Interviewer: The target's only tyrosine sits at one end of a largely helical binding site. The protein is a syntaxin N-terminal domain-containing protein from Cuscuta campestris.

Its sequence is: MDRSAIERELAQLGQQLEREMQLLDQLGEAPRDVYARPEFGGWESVEAQGAFIDCCIRVTRLNRRMRELHRQLVHSRL

The starting minibinder is: PLKILLRFLRFNQKMQKRLGKKLKEWKKIVKELKKEDPGNEELVKEIEKFEEVDKEIEENEKYIEELIKKLEEEEEEEEEEEEEEEEEEKKK

Predicted starting complex, target first:
């Protein structure tokens, strides 16, 4: 993968990361009582919880890919 | 260019710190729920997922910090070389 292709992929991943972080901000504001409502088994908002951790996983995968690409750019520079 | 790489790396670092902070807040809530329902295997699995994500965040933060440090040292060296060239030209 050449330098220009790496830089283009990093830009695309950065935009995707920004969208995921916006979603995470929305999900991260879910009320604590969503988890703490025992009348619903403590899991009534399984959709919100699943969406939150799935988003976290996607963000870590994006960062891992971006880290690898950054490593390639730094290595080729040095 | 070096400044563009640094800006990009600092953006990644900021995002990782934000993720880590939010994850810790949610993990604390889930652990409180586990104390109320210790036999709930779904809560145990959830805590394990949060801990795996925490490890990846820490690894990414370390690596990004090392890259930023290395590029900042390169930037300082470039500035010092420019000052030396300007000083030599004034002497002529």
């Amino acid at each position: 993968m050449d330098r220009s292709a790496i830089e283009r992929e990093l830009a695309q991943l950065g935009q995707q990361l920004e969208r995921e972080m916006q979603l995470l901000d929305q999900l991260g504001e879910a009320p604590r009582d969503v988890y703490a409502r025992p009348e619903f088994g403590g899991w009534e908002s399984v959709e919100a919880q699943g969406a939150f951790i799935d988003c976290c996983i996607r963000v870590t995968r994006l960062n891992r890919r971006m880290r690898e690409l950054h490593r390639q750019l730094v290595h080729s520079r040095l | 260019p070096l400044k563009i790489l640094l800006r990009f790396l600092r953006f990644n670092q900021k995002m990782q710190k934000r993720l880590g902070k939010k994850l810790k807040e949610w993990k604390k809530i889930v652990k409180e729920l586990k104390k109320e329902d210790p036999g709930n295997e779904e809560l145990v699995k959830e805590i394990e997922k949060f801990e795996e994500v925490d490890k990846e965040i820490e690894e990414n933060e370390k690596y990004i910090e090392e890259l930023i440090k290395k590029l900042e040292e390169e930037e300082e060296e470039e500035e010092e070389e420019e000052e030396e060239e300007e000083e030599e030209e004034k002497k002529k």

How do they meet?

Designer: Two binder helices lie along the target. All structures and outcomes here come from computation, not experiment. Replacements are always in the binder, and the residues they touch are the target's.

Interviewer: Leu33, in the first helix, rests against that tyrosine, Tyr35. Is the Leu33 to Ala mutant going to bind worse?

Designer: No, about equally, by prediction, so Leu stays. The alanine's placement is uncertain, which leaves little to interpret.

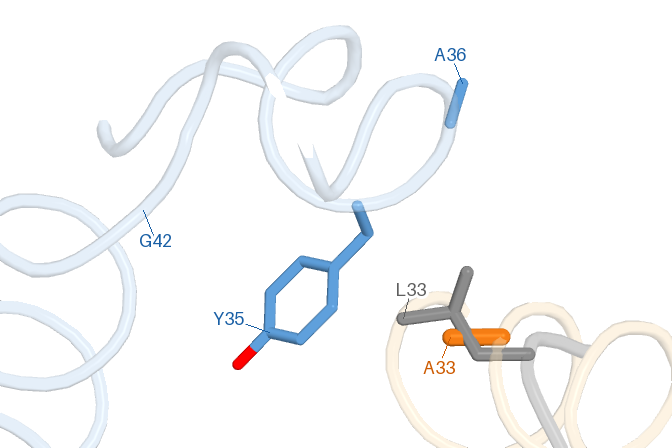
Leu33 to Ala near target Tyr35, with the old side chain gray, the new one orange and target residues blue. Only one of the repeated predictions is pictured each time, with dashes for its possible hydrogen bonds; the text goes by what most predictions agree on, which may be fewer bonds.

Interviewer: Gln16, on the same helix, hydrogen-bonds to Asn63. What happens with Gln16 to Ser?

Designer: Predicted binding stays put, and Gln remains. The shorter serine makes no lasting contact, suggesting that this hydrogen bond contributes little.

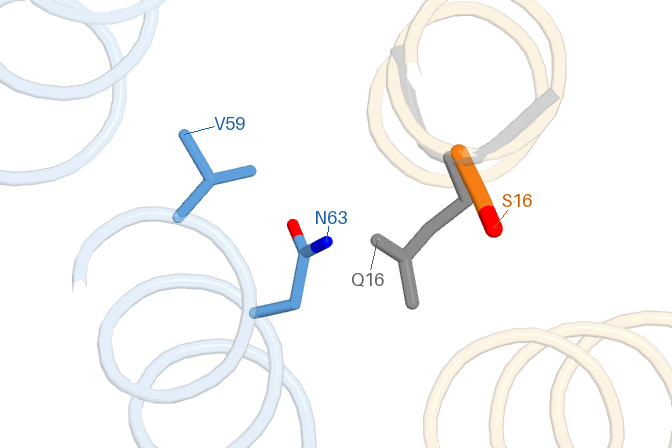
Gln16 to Ser near target Val59 and Asn63.

Interviewer: Lys49, in the second helix, leans on Ile53. Does Lys49 to Phe tighten or loosen the modelled complex?

Designer: It tightens it, and this mutant becomes the working design. The ring reaches Ile53, Cys56 and Ile57, a nonpolar patch that probably suits it better than a charged, flexible lysine.

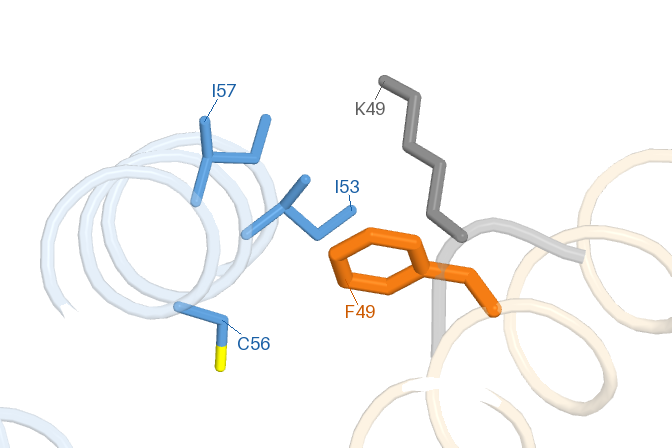
Lys49 to Phe with target Ile53, Cys56 and Ile57.

Interviewer: Glu78, farther along that helix, forms a salt bridge with Arg77. Give me a call on Glu78 to Ile: keep, cut or indifferent?

Designer: Indifferent; computed binding is flat, so Glu stays. Isoleucine holds no steady contact. A salt bridge at the edge, exposed to water, may be worth little.

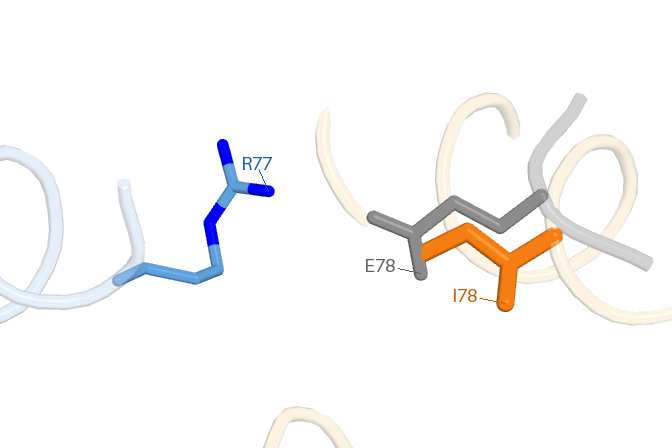
Glu78 to Ile near target Arg77.

Interviewer: Binder Tyr63, also in the second helix, lies against Arg67. Is Tyr63 to Phe a worse binder than the working design?

Designer: No, it is predicted to bind better, and we carry it forward. The ring now contacts Arg67, His70 and Arg71. Without a hydroxyl to accommodate, it may settle more easily against the histidine and the arginines' hydrocarbon stems.

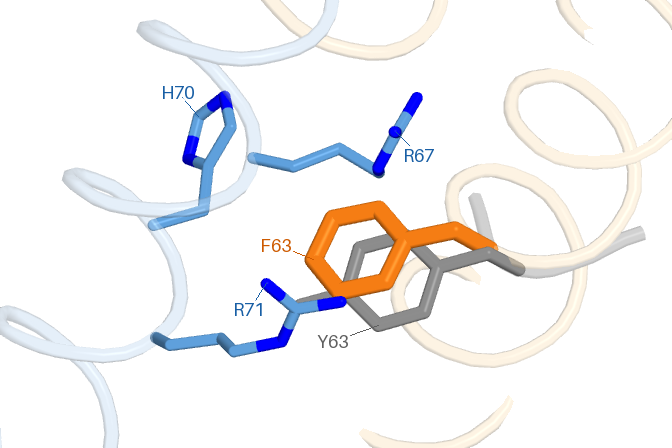
Tyr63 to Phe with target Arg67, His70 and Arg71.

Interviewer: Asn12, in the first helix, only grazes Leu17, Asn63 and Met66. Will Asn12 to Trp bind worse?

Designer: No, better in the model, so Trp12 joins the working design. It lies against Asn63, Met66, Arg67 and His70, and hydrogen-bonds to Asn63. The large ring seems to fill space that asparagine leaves empty.

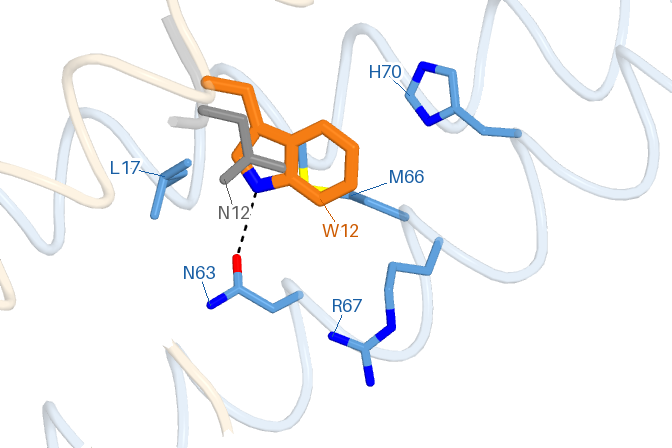
Asn12 to Trp with target Leu17, Asn63, Met66, Arg67 and His70.

Interviewer: In this design, Leu33 still touches Tyr35. What does Leu33 to Ala do now?

Designer: Expected binding holds level, and Leu stays. Alanine also touches Tyr35, and binder Trp26 gains a hydrogen bond to it. Leucine's extra bulk appears unnecessary.

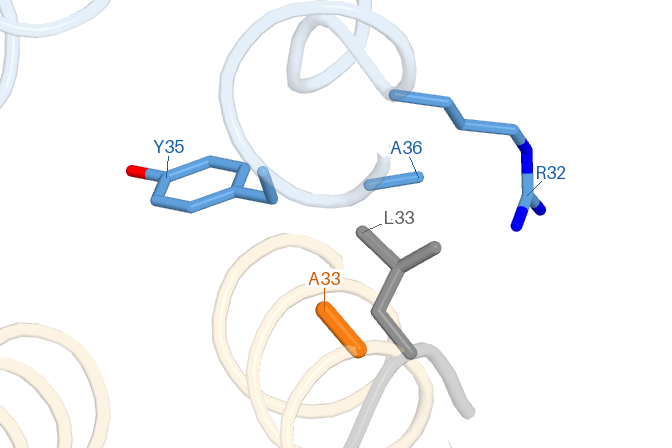
Leu33 to Ala near target Arg32, Tyr35 and Ala36.

Interviewer: Trp12 has that broad contact and its hydrogen bond to Asn63. Does Trp12 to Phe tighten or loosen things?

Designer: Neither; the modelled complex is about as tight, and we retain Trp. Phenylalanine covers the same residues without the hydrogen bond, so ring packing is probably what counts here.

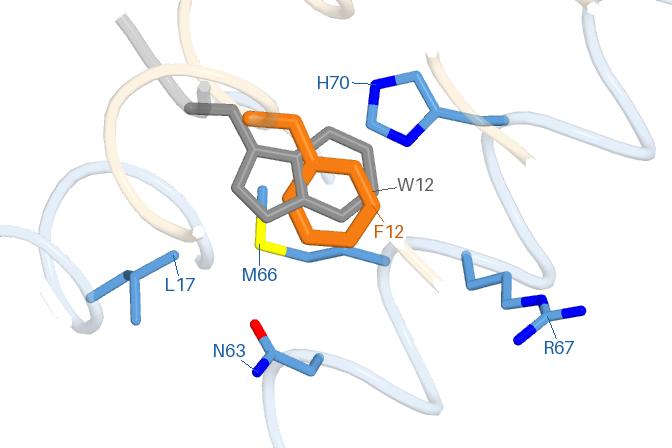
Trp12 to Phe with target Leu17, Asn63, Met66, Arg67 and His70.

Interviewer: Leu19, midway along the first helix, touches Met21 and Val59. Your call on Leu19 to Phe?

Designer: Indifferent; predicted binding is flat, so Leu remains. The ring adds Leu24 and Cys56 to those partners. The contacts don't explain why that brings no gain.

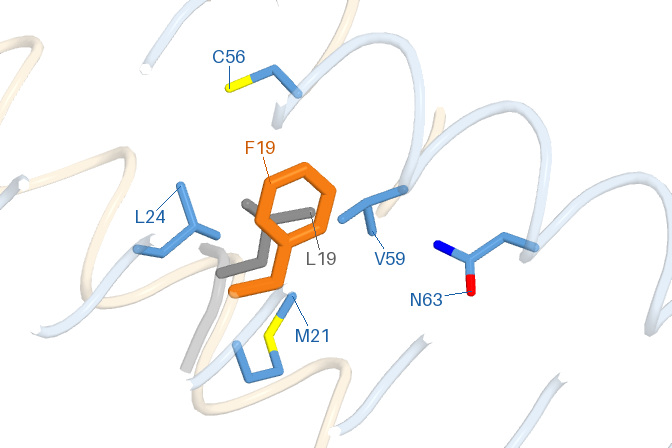
Leu19 to Phe among target Met21, Leu24, Cys56 and Val59.

Interviewer: Binder Asn60, in the second helix, nestles against Asn63 and Arg67 and hydrogen-bonds to both. Is Asn60 to Thr a worse binder?

Designer: No, it is expected to bind about the same, and Asn stays. Threonine still touches Asn63 and hydrogen-bonds to Arg67, so another small polar residue seems able to serve.

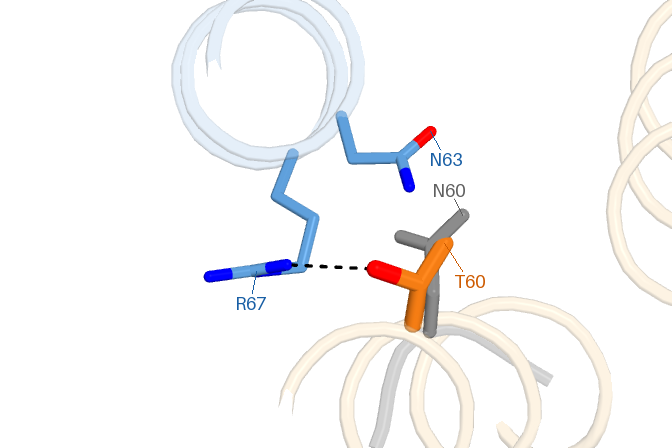
Asn60 to Thr with target Asn63 and Arg67.

Interviewer: Starting from the same asparagine and its hydrogen bonds, will Asn60 to Tyr bind worse?

Designer: Yes, far worse by prediction, so it is dropped. Tyrosine presses against Asn63, Met66 and Arg67, but the hydrogen bonds vanish. Binder Trp12 leaves Asn63 and Arg67 for Leu13, Gly14 and Leu17. The two rings probably compete for one space.

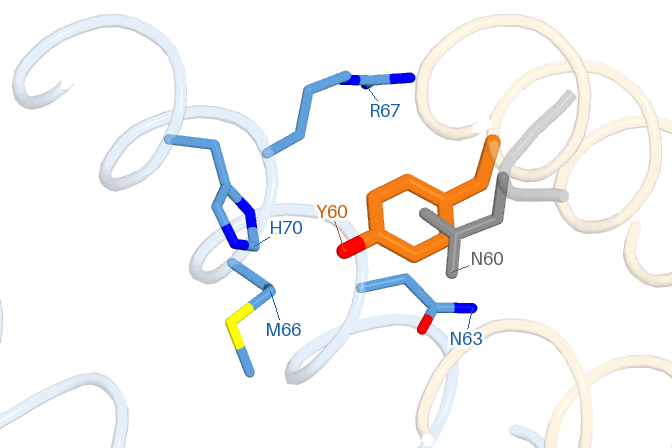
Asn60 to Tyr with target Asn63, Met66, Arg67 and His70.

Interviewer: Back to Leu19, against Met21 and Val59. What happens with Leu19 to Pro?

Designer: Predicted binding decreases, so we keep Leu. Proline touches Met21 and Leu24 but misses Val59. It also lacks the backbone hydrogen a helix needs, and may strain this one.

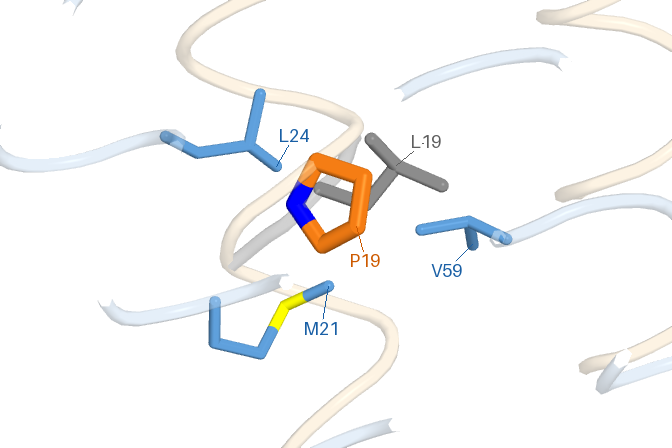
Leu19 to Pro near target Met21, Leu24 and Val59.

Interviewer: Val30, late in the first helix, just brushes Tyr35. Does Val30 to Phe tighten or loosen the complex?

Designer: Neither, in the model, and Val stays. The ring meets Tyr35 and Gln49, but added contact at this end of the site apparently earns little.

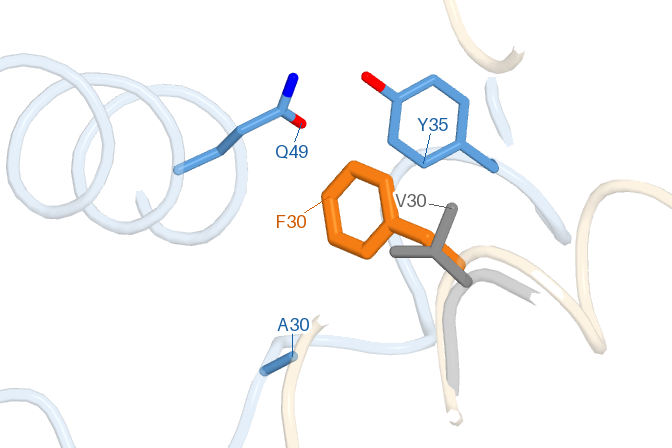
Val30 to Phe near target Tyr35 and Gln49.

Interviewer: Phe8, early in that helix, sits against Leu10, Gly14, Met66 and His70. Keep, cut or indifferent on Phe8 to Lys?

Designer: Indifferent; computed binding hardly moves, and Phe remains. Lysine finds no stable partner, so the contacts don't explain why losing the ring costs so little.

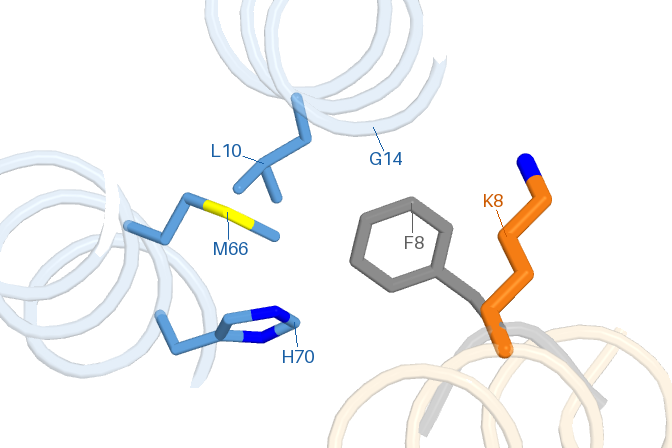
Phe8 to Lys near target Leu10, Gly14, Met66 and His70.

Interviewer: Asn40, in the loop between the binder's helices, has no regular contact with the target. Is Asn40 to Gln a worse binder?

Designer: No, about the same by prediction, so Asn stays. Glutamine makes no lasting contact either, as might be expected of a similar residue outside the interface.

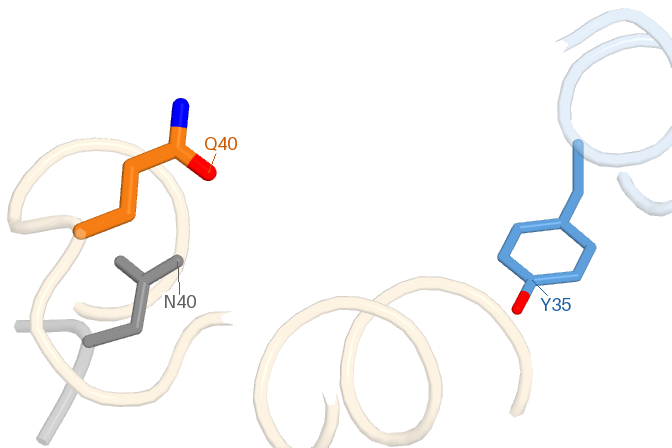
Asn40 to Gln, shown with target Tyr35.

Interviewer: Leu71, in the second helix, has no steady partner in the working design. Will Leu71 to Trp bind worse?

Designer: No, about equally in the model, and Leu stays. Tryptophan reaches Val74 and Arg77, perhaps too near the rim to bury much surface.

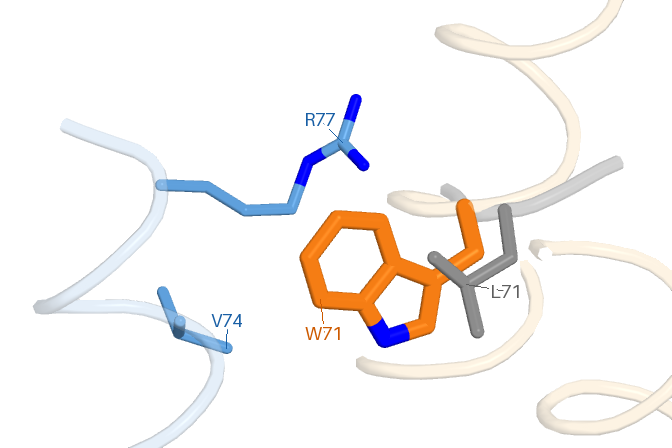
Leu71 to Trp with target Val74 and Arg77.

Interviewer: Which design comes out best overall?

Designer: The one combining Lys49 to Phe, Tyr63 to Phe and Asn12 to Trp. It is predicted to bind far better than the start, with a confidently modelled interface.

Its sequence is: PLKILLRFLRFWQKMQKRLGKKLKEWKKIVKELKKEDPGNEELVKEIEFFEEVDKEIEENEKFIEELIKKLEEEEEEEEEEEEEEEEEEKKK

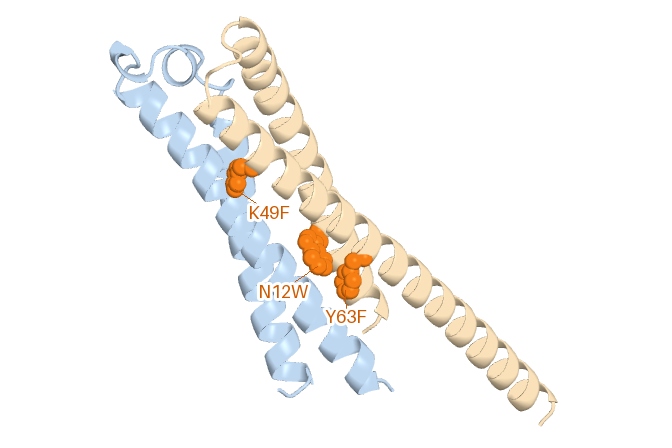
The final complex, with the target pale blue, the binder pale orange and side chains that differ from the start as orange spheres.

Interviewer: So what does this target want from a binder?

Designer: The predictions favor aromatic rings along the target helix running from Ile53 to Arg71. That means Phe at binder position 49 against Ile53, Cys56 and Ile57, Phe at 63 against Arg67, His70 and Arg71, and Trp or Phe at 12 beside Met66 and His70. Binder position 60 suits a small polar residue, Asn or Thr, that can hydrogen-bond to Arg67. Position 19 takes a helix-compatible hydrophobic one, Leu or Phe. Extra bulk at 30 or 71 brings no predicted gain. The things to avoid are proline at 19 and a large ring at 60 that crowds the one at 12.